# Fitting an antibody to a charged, greasy helical face on UDP-glycosyltransferase 87A2

The target is UDP-glycosyltransferase 87A2 from Mesangiospermae, a member of an enzyme family that transfers sugars from nucleotide-sugar donors to other molecules; the sequence shown may be one domain of it. The site sets a mixed chemical problem. Its helices present acids (Asp86, Glu90, Glu97, Asp125) and bases (Arg94, Arg129) close to greasy side chains (Leu85, Val89, Phe93, Leu121), while His119 and Trp138 add aromatic surface from nearby loops. A binder has to match charge with opposite charge and still cover the oily patches between them.

Every structure and binding effect described here is computed, not measured in a laboratory.

Target sequence: MERPATDCCHVVAMPYPGRGHINPMMNICEEIVSRKPHNILITFVVTEEWLGLIRPRNRPSMHDNIRFVTIPNVVPSEHDRSKDLDAFVEAVFRKMEGPFEELLDRIEVPVSAIVADSHLLWALDVGNRRNIPVASLWPMSASVFSVIYHFELLKQNGHLPVQLSVDTGLTSKSEDMK

The binder is an antibody Fv, a heavy-chain and a light-chain variable domain. Residues are numbered sequentially along each chain as shown, not by an antibody numbering scheme.

Starting design, heavy chain then light chain: VH: DVQLQESGPSLVKPSQTLSLTCSVTGDSIKKDYWSWIRKFPGNRLEYMGYVSKGDRTRYNPSLKSRISITRDTSKNQYYLDLNSVTTEDTATYYCANLMKLYWGQGTLVTVSA VL: DIVLTQSPATLSVTPGNSVSLSCRASQSVSNFLHWYQQKSHESPRLLIKYANSRGSGIPSRFSGSGSGTDFTLSINSVETEDFGMYFCQQFMPALSTFGGGTKLEIK

Structure prediction before any mutation:
């Protein structure tokens, strides 16, 4: 039997909340699907607030292979970030993991890989618990070619966890090294 | 009130293993990221690595197979083992919480024959 | 690795005057940069976290600014207890790095 659209690689992208992190990660995702339109589906995860903040700019030319989904607003509003930056950062580190895992539980299409901002330390733990490879990257410095190359290796090698490390700030996970 | 306290030998001979303990009071090591950092003579600081929940570790690549960071949640302690030390490993060693930025008082370890 | 370059290496100041210390990153670290003070034989004391947020109990004469690659620690009206070493740290677990430090000393 022929496998229809479910043969594509499903990537979940999880940026750090903030325009300076979301925009570069979006650019990487757009370039990935532009280069591999038949092979990659991207679920781009933002908070409910950030979906509203980016909505006017991302509709007219967005690829069919990128969809946005949300997690609850568990971090302080972007408007309030500057009032207590420490509280904002603490909420990112402590309150986003749970909602992200709940989102993964609801996703119907099997997830092949997670692309996460390197400052989301919990994303490495989530991927390891779920046997999903995580590319941990600094999106302002990431090379799209390097990311695509590593995802092609992951697809070719099957579904085992793979640790990625690239010069652009990606951090490999080392749990399998004893 | 959270306190981190390093303990272990102050003198280690070359080729031996440097072993340190961090005792944590006022916070639980079952969660968060628990680090080792060292300060060389000349005031250079080096982040060595951490251990987190699930006993997951991340190490500075410069230390590769020489470093091991482990924990014992029943004692609320975590540990540094640095193998095959040389005099270049002489430093003040600190334990620290990565997220909350608490530091221990530090312990000087001298590696000499 | 992300290299943090602190300047000047040594800064001499008369108490009561104000100073600025520089930390420059080899690539953007956004606002994930911390500042520490370390006096002789003491552990580092957190001054500023996330570029501009003062740590608990830190006097208001300390302030941080900058984002991306260029960061500044400002000390307004330096007091005698402020002399010592100052370090910046970029926040990248397992990839975290420190600057070489600035020594603040009495002129």
């Amino acid at each position: 039997m022929e496998r229809p659209a479910t043969d594509c690689c499903h990537v979940v992208a999880m940026p750090y909340p903030g325009r300076g992190h979301i925009n570069p990660m979006m650019n990487i995702c757009e370039e990935i699907v532009s280069r591999k339109p038949h092979n990659i589906l991207i679920t781009f995860v933002v908070t409910e607030e950030w979906l509203g903040l980016i909505r006017p700019r991302n509709r007219p030319s967005m690829h069919d292979n990128i969809r946005f989904v949300t997690i609850p607003n568990v971090v302080p509003s972007e408007h309030d970030r500057s009032k207590d930056l420490d509280a904002f950062v603490e909420a990112v580190f402590r309150k986003m993991e749970g909602p992200f895992e709940e989102l993964l539980d609801r996703i119907e299409v099997p997830v092949s890989a997670i692309v996460a901002d390197s400052h989301l330390l919990w994303a490495l733990d989530v991927g390891n618990r779920r046997n999903i490879p995580v590319a941990s990257l600094w999106p302002m410095s990431a090379s799209v070619f390097s990311v695509i190359y590593h995802f092609e290796l992951l697809k070719q090698n099957g579904h085992l966890p793979v640790q990625l490390s690239v010069d652009t700030g990606l951090t490999s996970k080392s749990e399998d090294m004893k | 009130d959270v306190q981190l306290q390093e303990s272990g030998p102050s003198l280690v001979k070359p080729s031996q293993t440097l072993s340190l303990t961090c005792s944590v009071t006022g916070d639980s090591i079952k969660k968060d990221y628990w680090s080792w950092i060292r300060k060389f003579p000349g005031n250079r600081l080096e982040y060595m690595g951490y251990v987190s929940k699930g006993d997951r570790t991340r190490y500075n690549p410069s230390l590769k197979s020489r470093i091991s960071i482990t924990r014992d949640t029943s004692k609320n302690q975590y540990y540094l083992d640095l193998n095959s030390v040389t005099t270049e490993d002489t430093a003040t060693y600190y334990c620290a919480n990565l997220m909350k930025l608490y530091w221990g008082q530090g312990t000087l370890v001298t590696v000499s024959a | 690795d992300i290299v943090l370059t602190q300047s000047p290496a040594t800064l001499s100041v008369t108490p009561g005057n104000s100073v600025s210390l520089s930390c420059r990153a080899s690539q953007s670290v956004s606002n994930f940069l911390h500042w520490y003070q370390q006096k002789s034989h003491e552990s580092p004391r957190l001054l500023i976290k996330y570029a501009n947020s003062r740590g608990s109990g830190i006097p208001s004469r300390f302030s941080g600014s900058g984002s991306g690659t260029d960061f500044t620690l400002s000390i307004n009206s330096v007091e005698t207890e402020d002399f010592g070493m100052y370090f910046c740290q970029q926040f990248m677990p397992a990839l975290s790095t420190f600057g070489g430090g600035t020594k603040l000393e009495i002129k």

Each candidate below is compared with the best design so far, which at first is the starting design.

## Heavy-chain M99L / light-chain M92L

Two methionines, one in CDR-H3 and one in CDR-L3, both become leucine. What does trading two flexible greasy side chains for two branched ones do?

The candidate is superior by the score, and both mutations are carried forward. Heavy-chain Met99 lies against the target's Phe93 and Leu121; Leu99 keeps only Phe93. Light-chain Met92 rests on His119, and Leu92 reaches Trp138 as well. Leucine's stiffer side chain may pay a smaller cost on being buried, but the mutations come together, so neither can claim the gain.

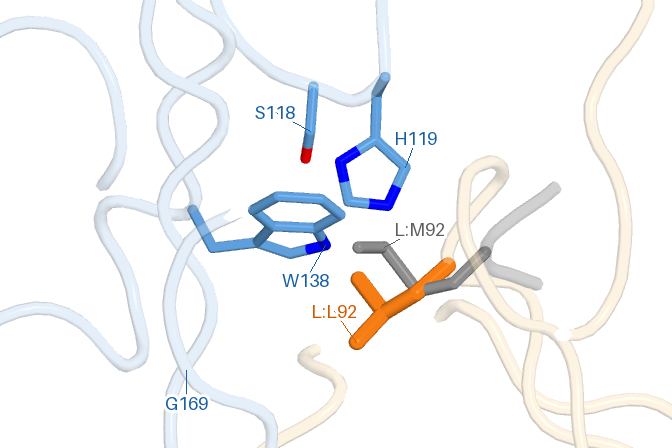
Light-chain M92L in close-up, with the old side chain gray, the new one orange and target residues Ser118, His119, Trp138 and Gly169 blue. Here and below, any dashes link polar atoms that lie close in one sampled model; the text goes by what most predictions agree on, which may be fewer bonds.

## Heavy-chain Y33G

Tyr33 sits in CDR-H1. What happens if its whole side chain is removed, leaving glycine?

The modelled interface deteriorates sharply, and the mutation is dropped. Tyr33 packs on the target's Leu121 and hydrogen-bonds to Asp125. Glycine has no side chain to do either, and the model does not place it with confidence. The likely reason is the loss of a ring that serves both a greasy neighbor and a polar one.

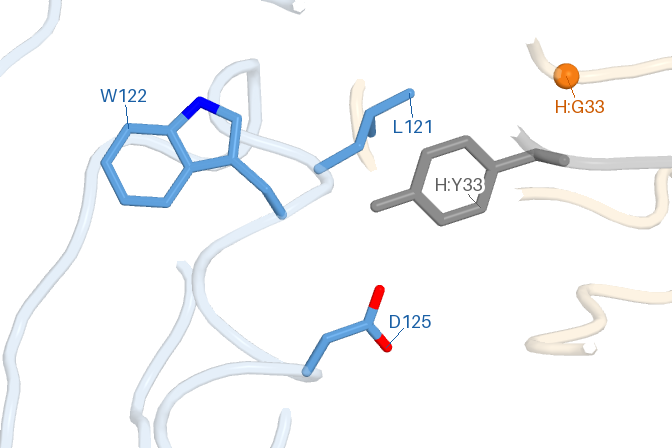
Heavy-chain Y33G beside target residues Leu121, Trp122 and Asp125.

## Light-chain S53T

Ser53 belongs to CDR-L2. Threonine keeps its hydroxyl and adds a methyl group. Does that small addition matter?

This candidate comes out behind in the prediction, by a plain margin, so serine stays. The contacts do not say why: Ser53 has no lasting contact with the target, and the position of Thr53 is uncertain in the model.

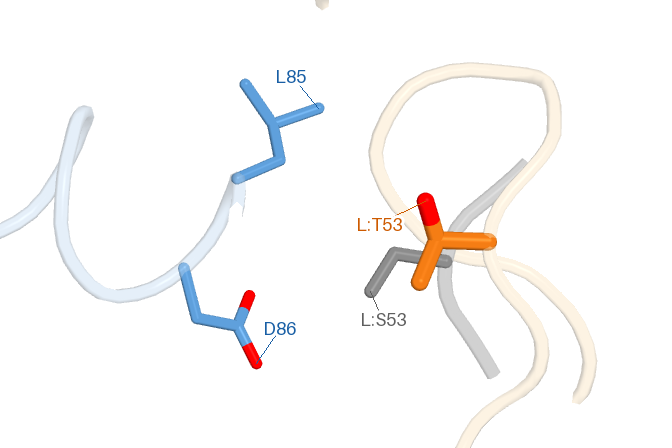
Light-chain S53T, drawn with target residues Leu85 and Asp86.

## Heavy-chain Y33Q

Back in CDR-H1, Tyr33 becomes glutamine, which is polar and able to hydrogen-bond but has no ring. Can it stand in for tyrosine?

It is a much poorer predicted binder, and tyrosine is kept. The tyrosine's packing on Leu121 and hydrogen bond to Asp125 are not replaced by any contact the model supports with confidence. Polarity alone seems not to be enough here; the aromatic surface is probably needed too.

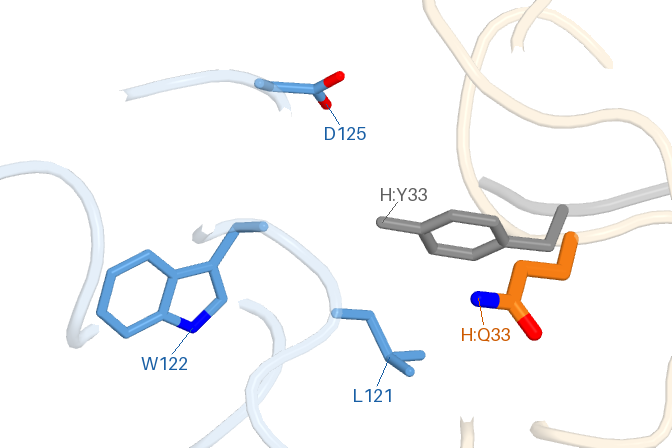
Heavy-chain Y33Q near target residues Leu121, Trp122 and Asp125.

## Heavy-chain Y33E

What if the same Tyr33 becomes glutamate, swapping the ring for a negative charge?

The mutation is expected to reduce affinity greatly, and it is not adopted. Again the contacts with Leu121 and Asp125 have no dependable successor. Glutamate lacks the aromatic ring, and its charge is the same as that of Asp125, which probably makes matters no easier.

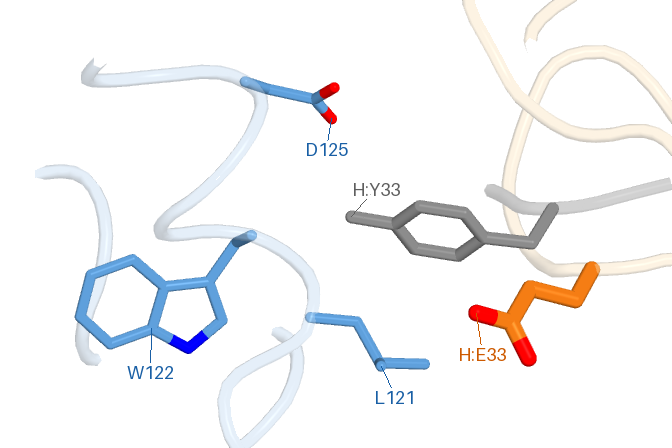
Heavy-chain Y33E with target residues Leu121, Trp122 and Asp125.

## Light-chain K49R

Lys49 is a framework residue next to CDR-L2. Arginine is also positively charged, but larger. Does the site distinguish between them?

Hardly: the candidate is level with the best design so far, which stays unchanged. Lys49 packs on the target's Asp86 and forms a salt bridge with it. Arg49 keeps the salt bridge without the packing, and a hydrogen bond from light-chain Gln27 to Ser141 disappears elsewhere. The retained positive charge plausibly accounts for the small effect.

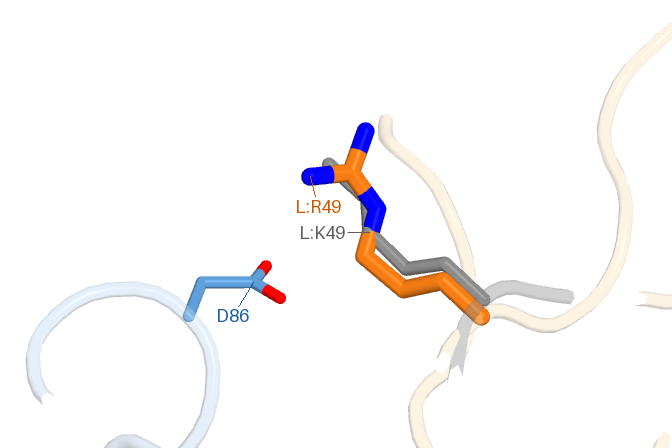
Light-chain K49R facing target residue Asp86.

## Heavy-chain Y33Q / K53H

Here Y33Q in CDR-H1 is combined with K53H in CDR-H2, where histidine replaces a fully charged lysine. How does the pair fare?

It is inferior by the score, and by a wide margin; neither mutation is kept. Tyr33 loses its contacts with Leu121 and Asp125. Lys53 forms a salt bridge with Glu97 and packs on Asp125, though it also sits near the like-charged Arg129; His53 has no reliably modelled replacement for these. Since Y33Q alone already does great harm, this candidate cannot show what K53H contributes.

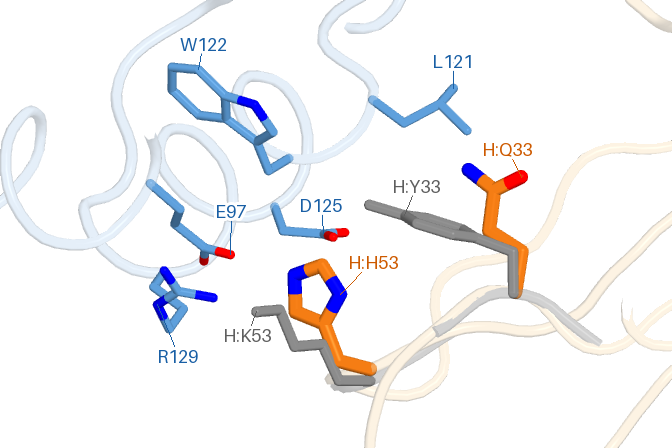
Heavy-chain Y33Q / K53H, laid onto the earlier design's pose, with target residues Glu97, Leu121, Trp122, Asp125 and Arg129.

## Light-chain F32L

Phe32 is in CDR-L1. Leucine is still greasy, but smaller and not aromatic. Is greasiness sufficient?

The prediction puts this candidate far behind, and phenylalanine remains. Phe32 packs on the target's Tyr16 and His119, while Leu32 has no confidently placed contact. Between two ring-bearing neighbors, the flat aromatic surface is probably what leucine cannot supply.

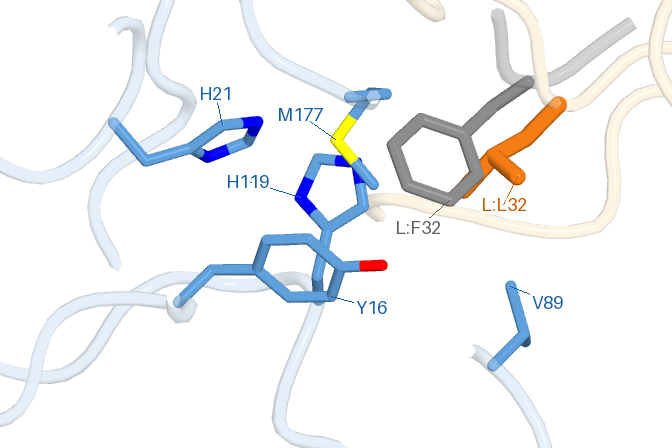
Light-chain F32L among target residues Tyr16, His21, Val89, His119 and Met177.

## Heavy-chain K100D

Lys100 lies in CDR-H3. Aspartate reverses its charge from positive to negative. With both acids and bases on the target, which way does the balance tip?

The modelled interface improves greatly, and Asp100 joins the best design so far. Lys100 sits close to Arg94, positive against positive. Asp100 forms a salt bridge with Arg94 instead, at the price of lying near the like-charged Glu90. Turning a repulsion into an attraction is the probable reason, and it seems to outweigh the loss of a few light-chain contacts, among them a backbone hydrogen bond from Phe91 to His119.

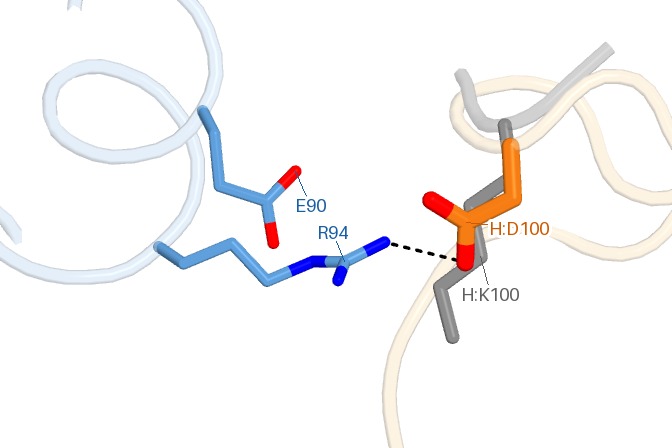
Heavy-chain K100D with target residues Glu90 and Arg94.

## Heavy-chain L99T

Leu99, also in CDR-H3, becomes threonine, which is smaller and carries a hydroxyl. What does a more polar side chain do here?

It makes a far poorer predicted binder, so leucine is retained. This is not for want of contacts: Thr99 still packs on Phe93 and adds a hydrogen bond to Arg94. Heavy-chain Tyr33 and Lys53, however, no longer pack on Asp125. A plausible reading is that threonine covers less greasy surface beside Phe93, and that the new hydrogen bond does not make up for it.

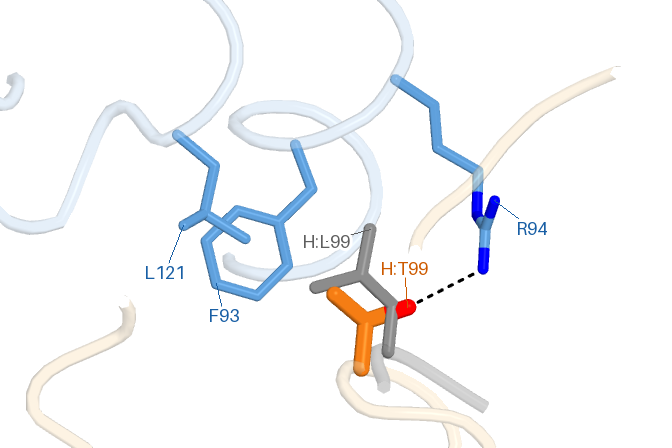
Heavy-chain L99T near target residues Phe93, Arg94 and Leu121.

## Light-chain Q27N

Gln27 of CDR-L1 becomes asparagine, the same chemistry on a shorter side chain. Does the length count?

Not noticeably: the score is essentially unchanged, and glutamine stays. Gln27 makes only marginal contact with Ser141, while Asn27 packs on Asp167. One modest polar contact replaces another, which fits the flat result.

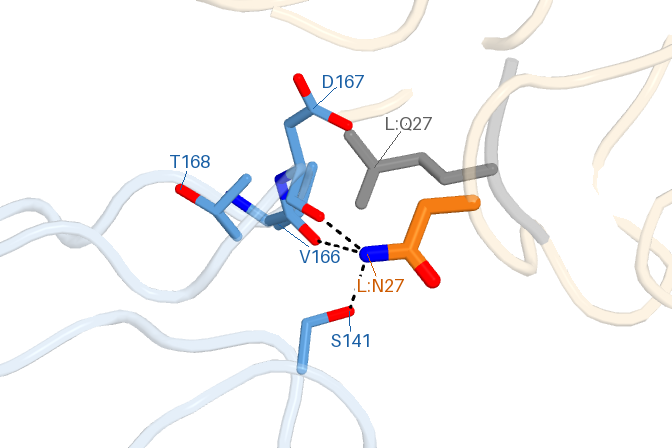
Light-chain Q27N with target residues Ser141, Val166, Asp167 and Thr168.

## Heavy-chain R58H

Arg58 is in CDR-H2. Histidine is smaller and usually carries less positive charge. What follows from the exchange?

This candidate comes out ahead in the prediction, by a plain margin, and His58 is carried forward. The contacts offer no explanation. Neither Arg58 nor His58 holds a steady contact with the target, and the only listed change is a loss, light-chain Phe32 no longer packing on Val89.

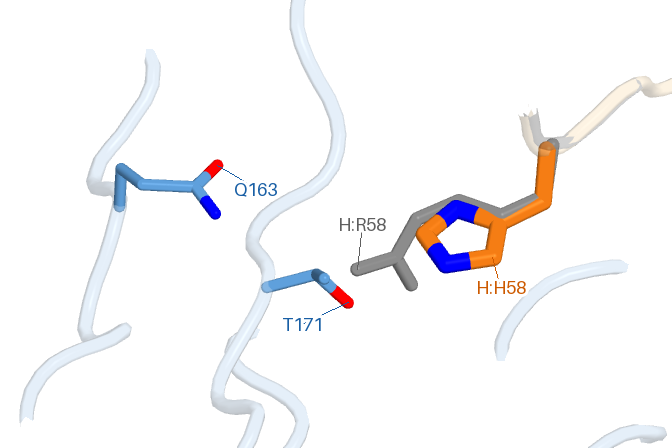
Heavy-chain R58H, drawn with target residues Gln163 and Thr171.

## Light-chain N31W

Asn31 in CDR-L1 becomes tryptophan, the largest side chain available. Does the extra surface help?

Predicted binding stays about where it was, and asparagine is kept. Asn31 scarcely meets Leu85, whereas Trp31 packs on Tyr16, Leu85 and Val89, and heavy-chain Lys53 gains a salt bridge with Asp125. Those additions bring no predicted gain; perhaps the cost of settling so bulky a side chain cancels them.

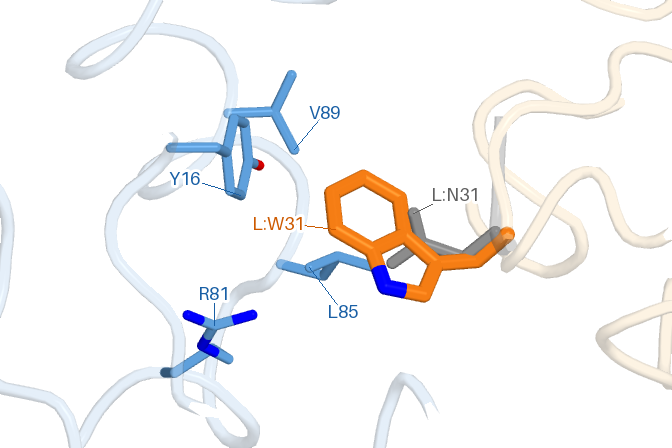
Light-chain N31W with target residues Tyr16, Arg81, Leu85 and Val89.

## Light-chain A94L

Ala94 of CDR-L3 becomes leucine, a larger greasy side chain. Is there something useful for it to reach?

The outcome is a near tie, and alanine stays. Ala94 has no steady contact; Leu94 packs on Gln163, and light-chain Asn31 now packs on Leu85. A greasy side chain against polar glutamine is a modest match, which may be why the contact earns so little.

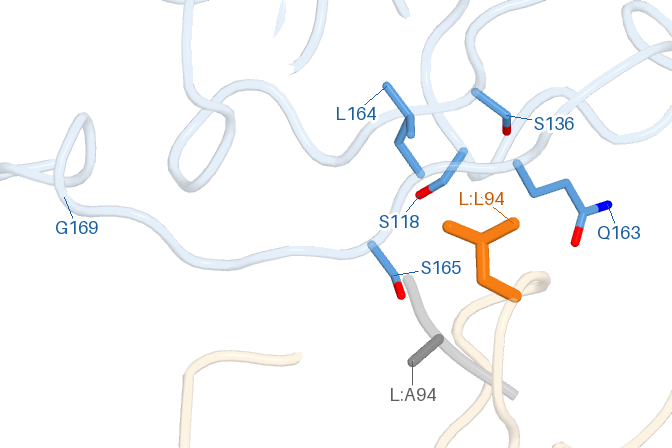
Light-chain A94L around target residues Ser118, Ser136, Gln163, Leu164, Ser165 and Gly169.

## Heavy-chain L99Y

Leu99 in CDR-H3 becomes tyrosine, adding a ring and a hydroxyl. Does a larger aromatic side chain suit this spot?

The mutation is expected to reduce affinity, plainly though not drastically, and Leu99 remains. Tyr99 packs on both Phe93 and Leu121, where leucine touches only Phe93. Yet heavy-chain Lys53 stops packing on Asp125. The bulkier, more polar side chain may fit less comfortably, despite its wider reach.

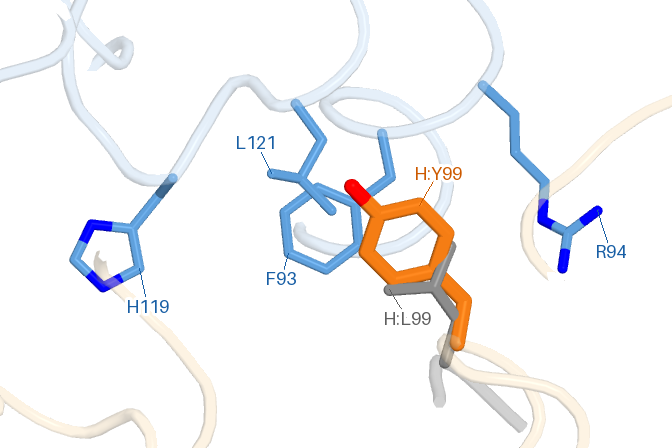
Heavy-chain L99Y with target residues Phe93, Arg94, His119 and Leu121.

## The best design overall

The overall best is the candidate that introduced R58H. It carries heavy-chain M99L, K100D and R58H with light-chain M92L, and is predicted to bind far better than the starting design. The model of its interface deserves only moderate confidence.

Final design, heavy chain then light chain: VH: DVQLQESGPSLVKPSQTLSLTCSVTGDSIKKDYWSWIRKFPGNRLEYMGYVSKGDRTHYNPSLKSRISITRDTSKNQYYLDLNSVTTEDTATYYCANLLDLYWGQGTLVTVSA VL: DIVLTQSPATLSVTPGNSVSLSCRASQSVSNFLHWYQQKSHESPRLLIKYANSRGSGIPSRFSGSGSGTDFTLSINSVETEDFGMYFCQQFLPALSTFGGGTKLEIK

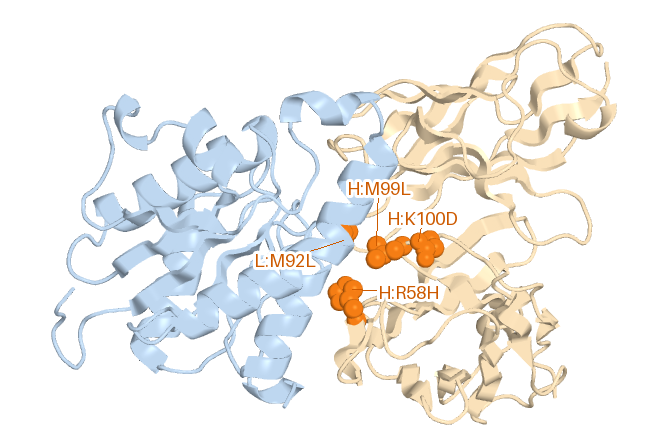
The whole final complex, with the target pale blue, the binder pale orange and the side chains that differ from the start shown as orange spheres.

## What this target wants from a binder

The predictions favor two aromatic anchors. Heavy-chain position 33 wants tyrosine, beside Leu121 and Asp125: glycine, glutamine and glutamate all fail badly there. No other aromatic residue is tried, so the hydroxyl's own share is unknown. Light-chain position 32 wants phenylalanine, beside Tyr16 and His119, and leucine is a poor substitute.

Charge should answer charge. At heavy-chain position 100, near Arg94, an acid is strongly favored over lysine. At light-chain position 49, opposite Asp86, lysine and arginine serve about equally. Heavy-chain Asp32, Lys53 and Arg56 also form modelled salt bridges, with Arg94, Glu97 and Asp125 respectively, but none of them is tested on its own.

Heavy-chain position 99, beside Phe93, favors leucine over threonine or tyrosine. Its advantage over methionine is less certain, because that change arrives together with light-chain M92L.

What to avoid is placing like charges together without a compensating partner, stripping the aromatic anchors, and counting contacts as if each were a gain. Light-chain N31W and A94L add contacts without predicted benefit, and heavy-chain L99Y adds one and loses ground. Heavy-chain R58H and light-chain S53T shift the prediction with no contact to explain it, so they are better treated as observations than as rules.